# Pairing a minibinder with a strand of ATP phosphoribosyltransferase

An aspartate sits in a loop just ahead of a largely hydrophobic strand, offering a binder both a negative charge and backbone hydrogen bonds. It marks one end of our site on the target, ATP phosphoribosyltransferase from Blumeria graminis f. sp. tritici.

Target sequence: MPKLIYLAAQRFVLCQYNMERAILDSALKITPGKRAPTINALEEEGWVAVSAMVEKKEIATIMDQLAKVGATDILILNIVNSRGI

Starting minibinder, 73 residues: SRVVLEFEVIVYRNKSDIETTYALSPDFNVKKYRIEVESEEEVKVEPDGDHRFKITLKPKGNFSFRIFFIEKN

A model of the two together, with the target as the first chain:
């Protein structure tokens, strides 16, 4: 399994955002992910954190759509390099 | 030789008035690596299990920083 995460990172980035649980379904349509998104409860009642893999080419569109449906605190994590020293 | 994984993180935070923690679940064992952060702002990145780490950010603002996972000897 020597390059699995590296290959996924070449096409995909991790997108995590916060969302009110009451309107979560709208966000899940925007970021269905390569596999089901991970959903974690936040300490703030009625809010969840959502983590999903999104294609690099769709980031700008997805971020605009997420903002429109009420997602906040959007984090994008992208692998830049993997090397031996 | 030692593997180094480098991540770029971009965070858009317009409305959070409190310190925020993001939990991330990579498909590699985080505990096999030492974590270093390159950031102009104070950012905390810590292991939170074998395949989980957390990023803690100060209230408000946008962040752009790099995380390096450096394989332990």
């Amino acid at each position: 399994m020597p390059k699995l995460i590296y290959l996924a990172a070449q096409r995909f980035v991790l997108c995590q955002y916060n969302m009110e649980r009451a309107i979560l379904d709208s966000a899940l349509k925007i970021t269905p992910g390569k596999r089901a998104p991970t959903i974690n409860a936040l300490e703030e009642e009625g809010w969840v954190a959502v983590s999903a893999m999104v294609e690099k080419k769709e980031i700008a569109t997805i971020m605009d759509q997420l903002a429109k449906v009420g997602a906040t605190d959007i984090l994008i994590l992208n692998i830049v390099n993997s090397r031996g020293i | 030789s030692r593997v180094v994984l480098e991540f770029e993180v971009i965070v858009y935070r317009n409305k959070s008035d409190i310190e925020t923690t993001y939990a991330l679940s990579p498909d590699f064992n985080v505990k096999k690596y030492r974590i270093e952060v390159e950031s102009e702002e104070e950012v905390k990145v810590e292991p939170d299990g074998d395949h989980r780490f957390k990023i803690t950010l100060k209230p408000k603002g946008n962040f752009s920083f790099r995380i390096f996972f450096i394989e332990k000897n």

The binder's first strand pairs with the target's backbone from Ile74 to Ile85, while its second strand adds side-chain packing. Each round makes replacements in the parent, the best design so far. All structures and binding effects here are computed predictions, not experimental findings.

## Round 1: R2F+E6D+E8L

Is R2F+E6D+E8L a gain, a loss or neutral for binding? Prediction: a large loss.

In the parent's first strand, Arg2 pairs with the backbone of target Ile85, Glu6 with Val80 and Asn81, and Glu8 with Asn78. Glu6 also forms a salt bridge with target Arg83, which a shorter aspartate might struggle to reach. The variant has no reliable pose, so the cause stays uncertain.

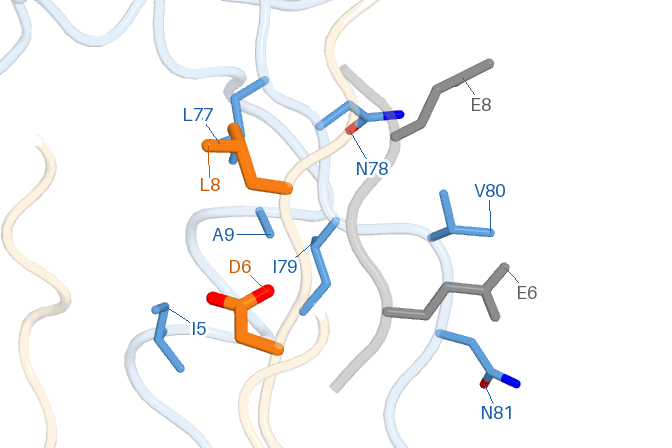
E6D+E8L laid onto the parent's pose near target Asn78, Val80 and Asn81, with old side chains gray, new ones orange and target residues blue. Each close-up shows one of several predicted models, with close polar atoms joined by dashes; the text goes by what most predictions agree on, which may be fewer bonds.

## Round 2: L5A

Is the binder improved by L5A? Prediction: it appears not; binding worsens.

Binder Leu5, in the first strand, rests against target Ser82. Alanine reaches less far and favors strands less, so lost packing or a less stable strand could be responsible. The variant cannot be placed confidently enough to tell.

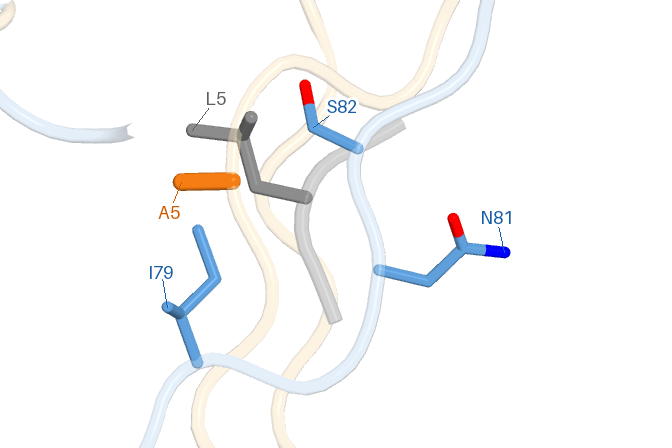
L5A laid onto the parent's pose, beside target Ile79, Asn81 and Ser82.

## Round 3: V3I+Y12F+R66Q

Is the V3I+Y12F+R66Q variant a weaker or stronger partner? Prediction: much weaker, it appears.

Binder Tyr12 ends the first strand, packing against target Met63 and pairing with Ile74. Binder Val3 only grazes target Arg83 and Gly84, as binder Arg66 does Val80. Phenylalanine keeps the ring and drops the hydroxyl, but without a dependable pose, these contacts do not explain the loss.

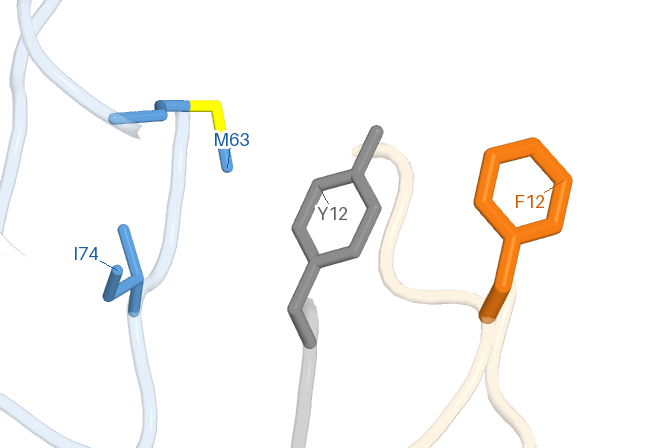
Y12F laid onto the parent's pose, beside target Met63 and Ile74.

## Round 4: E8Y

After E8Y, does the binder hold the target more or less avidly? Prediction: far less avidly, it seems.

Binder Glu8 makes a backbone hydrogen bond with target Asn78, midway along the paired strands. Tyrosine could in principle keep that bond, yet no convincing complex emerges. Its bulk, or the missing charge, may be the problem.

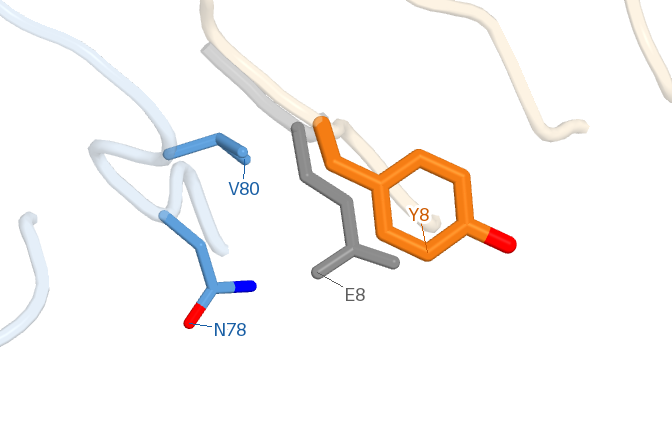
E8Y beside target Asn78 and Val80.

## Round 5: E8R

What effect does E8R have on binding? Prediction: strongly unfavorable; binding suffers.

The same binder position, opposite target Asn78, now carries a long, positive side chain, and again the pose is uncertain. Two quite different replacements suggest that glutamate's size or charge matters, although its backbone contact does not show why.

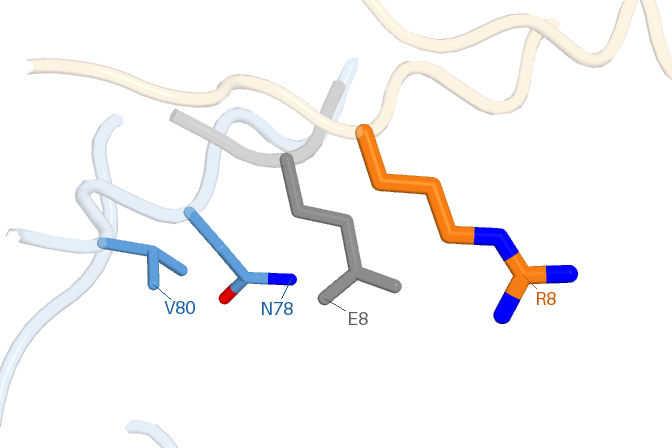
E8R beside target Asn78 and Val80.

## Round 6: R2P+E6V+Y22G

Does R2P+E6V+Y22G count as a gain, a loss or neutral? Prediction: a large loss.

Binder Tyr22, on the second strand, lies against target Gln16, Asp73 and Leu75 and hydrogen-bonds to the Asp73 backbone. Glycine removes that whole side chain. Valine cannot keep binder Glu6's salt bridge to target Arg83, and proline may disturb pairing with target Ile85. Any of these could contribute, and no trustworthy pose remains.

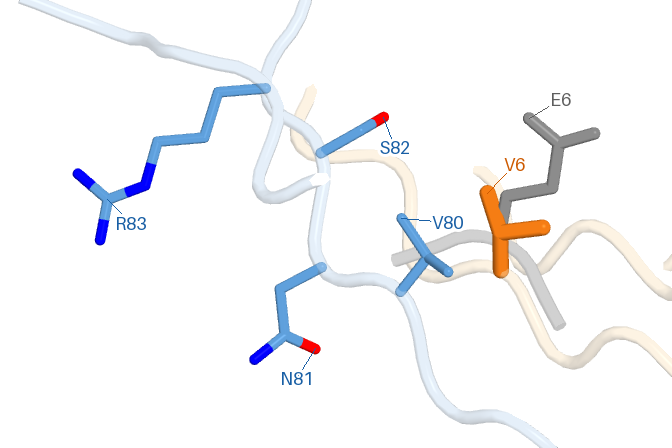
E6V beside target Val80, Asn81, Ser82 and Arg83.

## Round 7: L5F+F7G+F53M

Does L5F+F7G+F53M improve the binder? Prediction: it appears not; binding worsens sharply.

Binder Phe7 covers target Leu77 and Ile79, binder Phe53 reaches Leu77 from the fifth strand, and binder Leu5 meets target Ser82. Losing both rings plausibly uncovers this hydrophobic patch, and glycine may loosen the first strand. The variant has no clear placement, and the three effects cannot be separated.

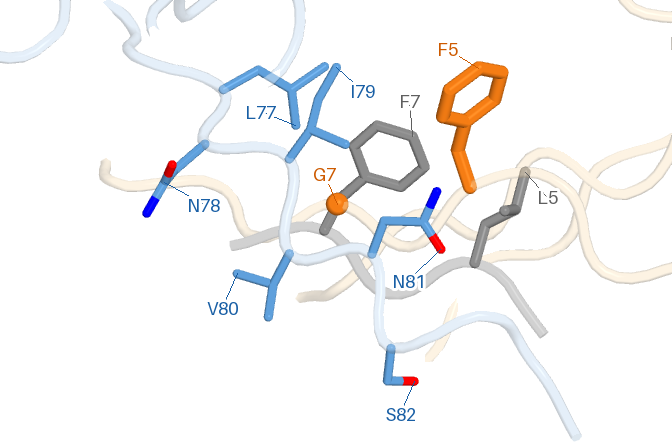
L5F+F7G along target residues Leu77 to Ser82.

## Round 8: A23K

Does A23K make a weaker or stronger partner? Prediction: much stronger, it appears.

Binder Ala23, on the second strand, only brushes target Gln16, and the lysine makes no lasting target contact. The pose shifts, however. Binder Leu5 gains packing against target Ile85, and binder Arg13 trades its salt bridge with target Asp73 for packing against Ala67. Binder Leu24 leaves target Leu14, while binder Arg2 loses its bond to target Ile85 and approaches the like-charged Arg83.

These mixed changes do not readily explain the gain, which may come indirectly from how the binder sits. A23K is carried forward.

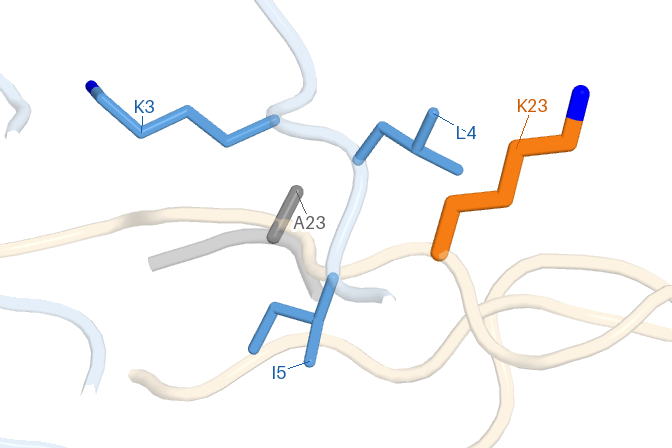
A23K with the old binder laid onto the new pose, near target Lys3, Leu4 and Ile5.

## Round 9: V11I+L24I+R34K

After V11I+L24I+R34K, is binding more or less avid? Prediction: far less avid, it seems.

Both isoleucines add packing where the parent has little: binder Ile11 against target Leu75, and binder Ile24 against target Leu77. Binder position 34 has no stable contact either way. But the pose moves, and although binder Arg2 now meets target Arg83, binder Leu5 leaves target Ile85. Binder Arg13 also loses target Ala67 and its backbone pairing with Asp73. Those losses may outweigh the local gains.

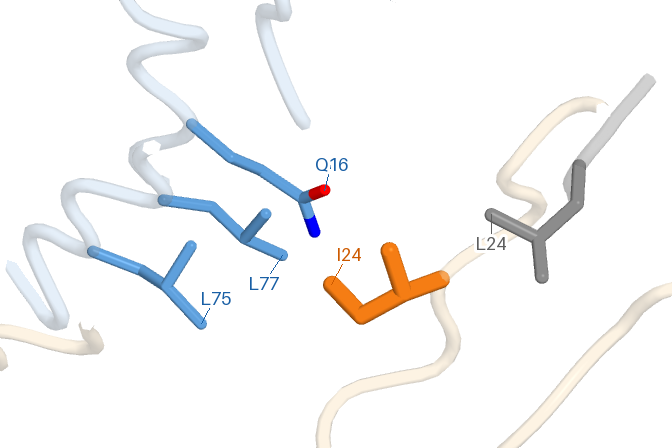
L24I with the old binder laid onto the new pose, near target Gln16, Leu75 and Leu77.

## Round 10: V11I+R13N+N14P

How does V11I+R13N+N14P affect binding? Prediction: favorably; binding improves.

Where binder Val11 skims target Ile74, the larger Ile11 packs against Leu75, a good hydrophobic match. In the following loop, binder Asn13 keeps arginine's contact with target Ala67 and its bonds to the Ala71 and Asp73 backbones, but loses Thr72. Binder Pro14 gives up a hydrogen bond to target Asp73, though it may stiffen the loop. Nearby, binder Tyr12 gains a hydrogen bond to target Asp64.

V11I also appears in round 9's loss, so the credit belongs to the combination. All three replacements join A23K in the parent.

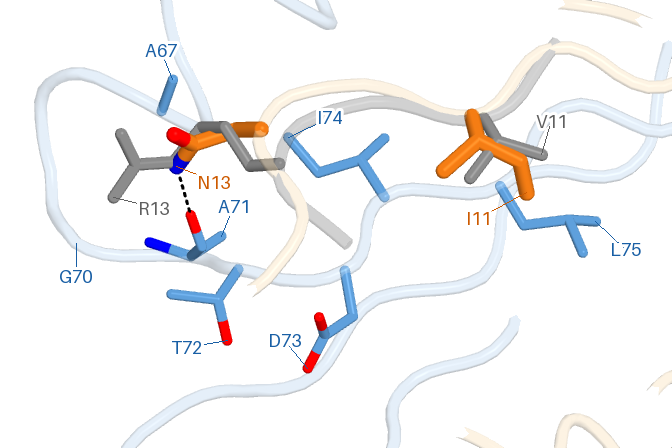
R13N+V11I near target Ala67, Ala71, Asp73 and Leu75.

## Round 11: R2Q+N13R+D27N

Is R2Q+N13R+D27N a gain, a loss or neutral? Prediction: neutral.

Binder Gln2 packs against and hydrogen-bonds to target Arg83, which arginine only grazed. Binder Arg13 regains target Thr72, and binder loop position 27 still has no stable contact. Extra contacts need not make a better design, and the parent stays.

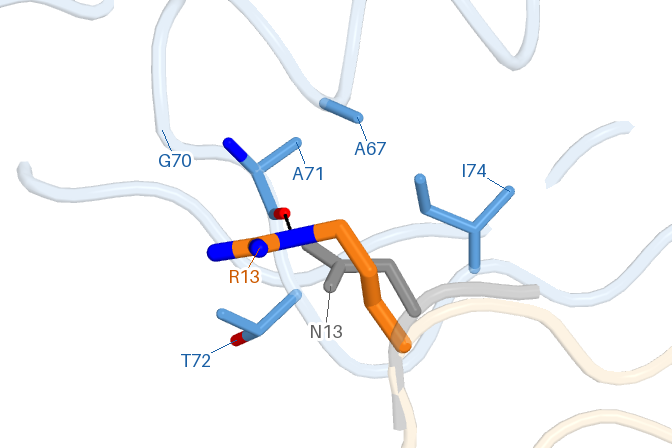
N13R near target Ala67, Ala71 and Thr72.

## Round 12: E6Q+I10V+Y22R

Is the binder improved by E6Q+I10V+Y22R? Prediction: it appears not; binding worsens.

Binder Gln6 preserves the contacts with target Val80 and Asn81. Binder Val10, one carbon smaller than isoleucine, keeps its backbone bond but loses packing against target Met63 and Ile76. Binder Arg22 gives up tyrosine's hold on target Asp73 and Leu75 and merely brushes Gln16. These last two changes are the likelier causes.

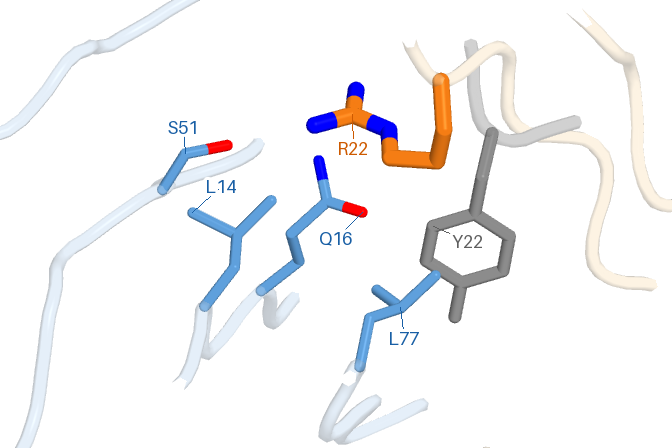
Y22R with the old binder laid onto the new pose, near target Leu14, Gln16, Ser51 and Leu77.

## Round 13: E6P+E8L+I11K

Is the E6P+E8L+I11K variant a weaker or stronger partner? Prediction: much weaker, it appears.

Proline lacks the amide hydrogen that helps binder Glu6 pair with target Val80 and Asn81. Lysine puts a charge where binder Ile11 meets the oily target Leu75, and leucine replaces the sensitive glutamate opposite target Asn78. Each is a plausible liability, but there is no reliable pose to inspect.

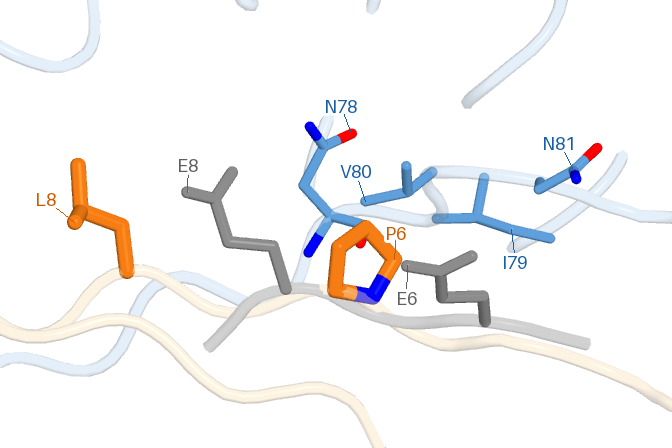
E6P+E8L laid onto the parent's pose, along target Asn78 to Asn81.

## Round 14: I10V+Y12Q+P26L

After I10V+Y12Q+P26L, is the target bound more or less avidly? Prediction: far less avidly, it seems.

Binder Gln12 loses tyrosine's contacts with target Met63, Asp64 and Ile74, and binder Val10 scarcely reaches target Ile76. Binder Leu26 adds only glancing contacts from its loop. The pose shifts, and binder Asn13 releases target Ala67, Ala71 and Asp73, suggesting that packing at the strand's end supports the loop beyond it.

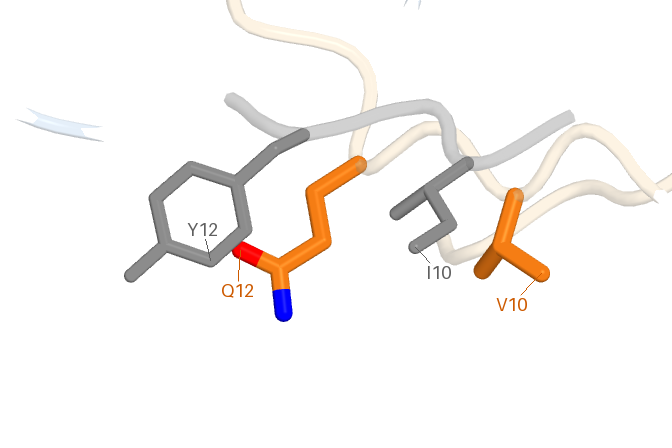
Y12Q+I10V with the old binder laid onto the new pose and no target residue close enough to draw.

## Round 15: S1G+I10E+Y22F

What effect does S1G+I10E+Y22F have on binding? Prediction: unfavorable; binding suffers.

Binder Glu10 retains backbone pairing but loses packing against target Met63 and Ile76, a nonpolar surface poorly suited to a charge. Binder Phe22, lacking the hydroxyl, loses the bond to target Asp73 and moves its packing from Asp73 and Leu75 to Leu77. S1G removes only faint contacts. Binder Ile18 picks up target Asp73, and binder Thr20 and Thr21 engage target Gln16, apparently without making up the difference.

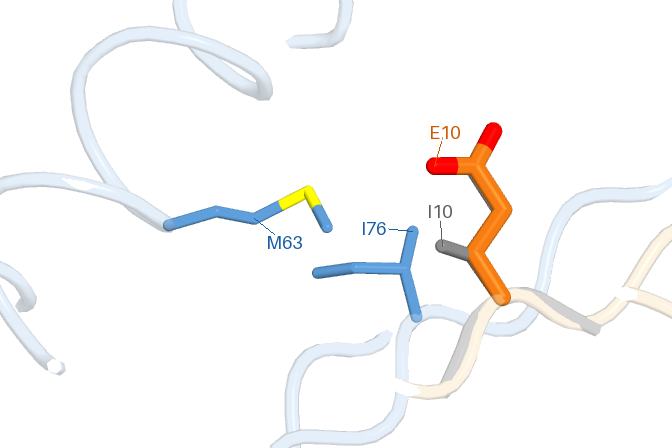
I10E beside target Met63 and Ile76.

## Round 16: K15E

Does K15E bring a gain, a loss or no change? Prediction: a large loss.

Binder Lys15, in the loop, forms a salt bridge with target Glu44, lies against Thr72 and Asp73, and hydrogen-bonds to Asp73 through its backbone. Glutamate keeps none of this, probably because the two target acids repel it. Binder Val9 gains target Leu77, but binder Ile10, Tyr12 and Asn13 lose side-chain contacts with target Ile76, Asp64 and Ala67, respectively.

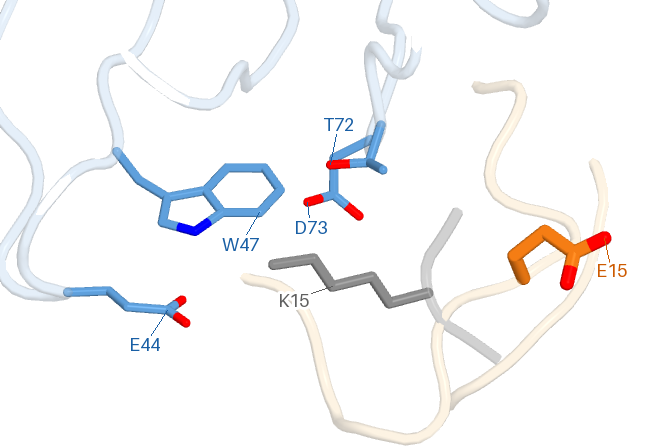
K15E near target Glu44, Trp47, Thr72 and Asp73.

## Round 17: E6M+E8A+K15R

Does E6M+E8A+K15R improve the binder? Prediction: it appears not; binding worsens.

Binder Arg15 stays positive and keeps its backbone bond, yet loses the salt bridge to target Glu44 and the packing against Asp73. Shape may therefore matter alongside charge. Binder Met6 also loses backbone pairing with target Asn81, while binder Ala8 retains it with Asn78, so the loss cannot be pinned on arginine alone.

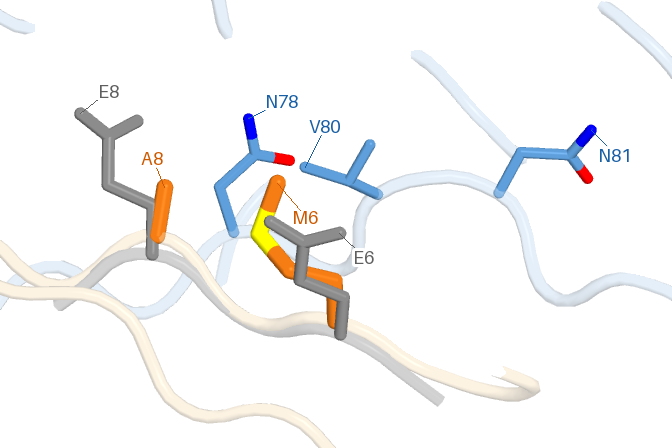
E6M+E8A beside target Asn78, Val80 and Asn81.

## What this target wants

The best design comes from round 10 and carries V11I+R13N+N14P+A23K. It is predicted to bind far better than the start, with a confidently modelled interface.

Final sequence: SRVVLEFEVIIYNPKSDIETTYKLSPDFNVKKYRIEVESEEEVKVEPDGDHRFKITLKPKGNFSFRIFFIEKN

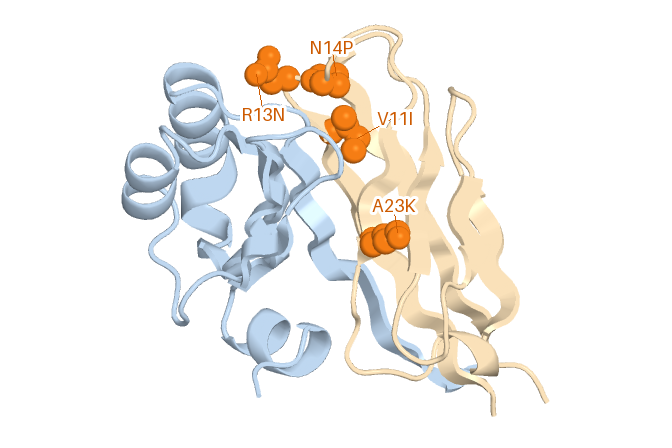
The whole final complex, with the target pale blue, the binder pale orange and side chains that differ from the start as orange spheres.

The predictions favor an unbroken binder strand whose positions 4, 6, 8, 10 and 12 pair with the target's backbone. Hydrophobic side chains complete the fit: Leu5 against target Ser82, Phe7 against Leu77 and Ile79, Val9 and Ile11 against Leu75, and Ile10 against Met63 and Ile76.

Around the target's aspartate loop, they favor binder tyrosines at 12 and 22 that both pack and hydrogen-bond, asparagine or arginine at 13, and a lysine at 15 that reaches target Glu44. Binder Glu8 and Lys23 are also preferred, for reasons the contacts leave open.

They disfavor an acid at binder position 15, tyrosine or arginine at 8, and alanine at 5. Combined replacements also argue, less directly, against proline or glycine within the contacting strands, charges facing the hydrophobic patch, and trimming Ile10 or either tyrosine.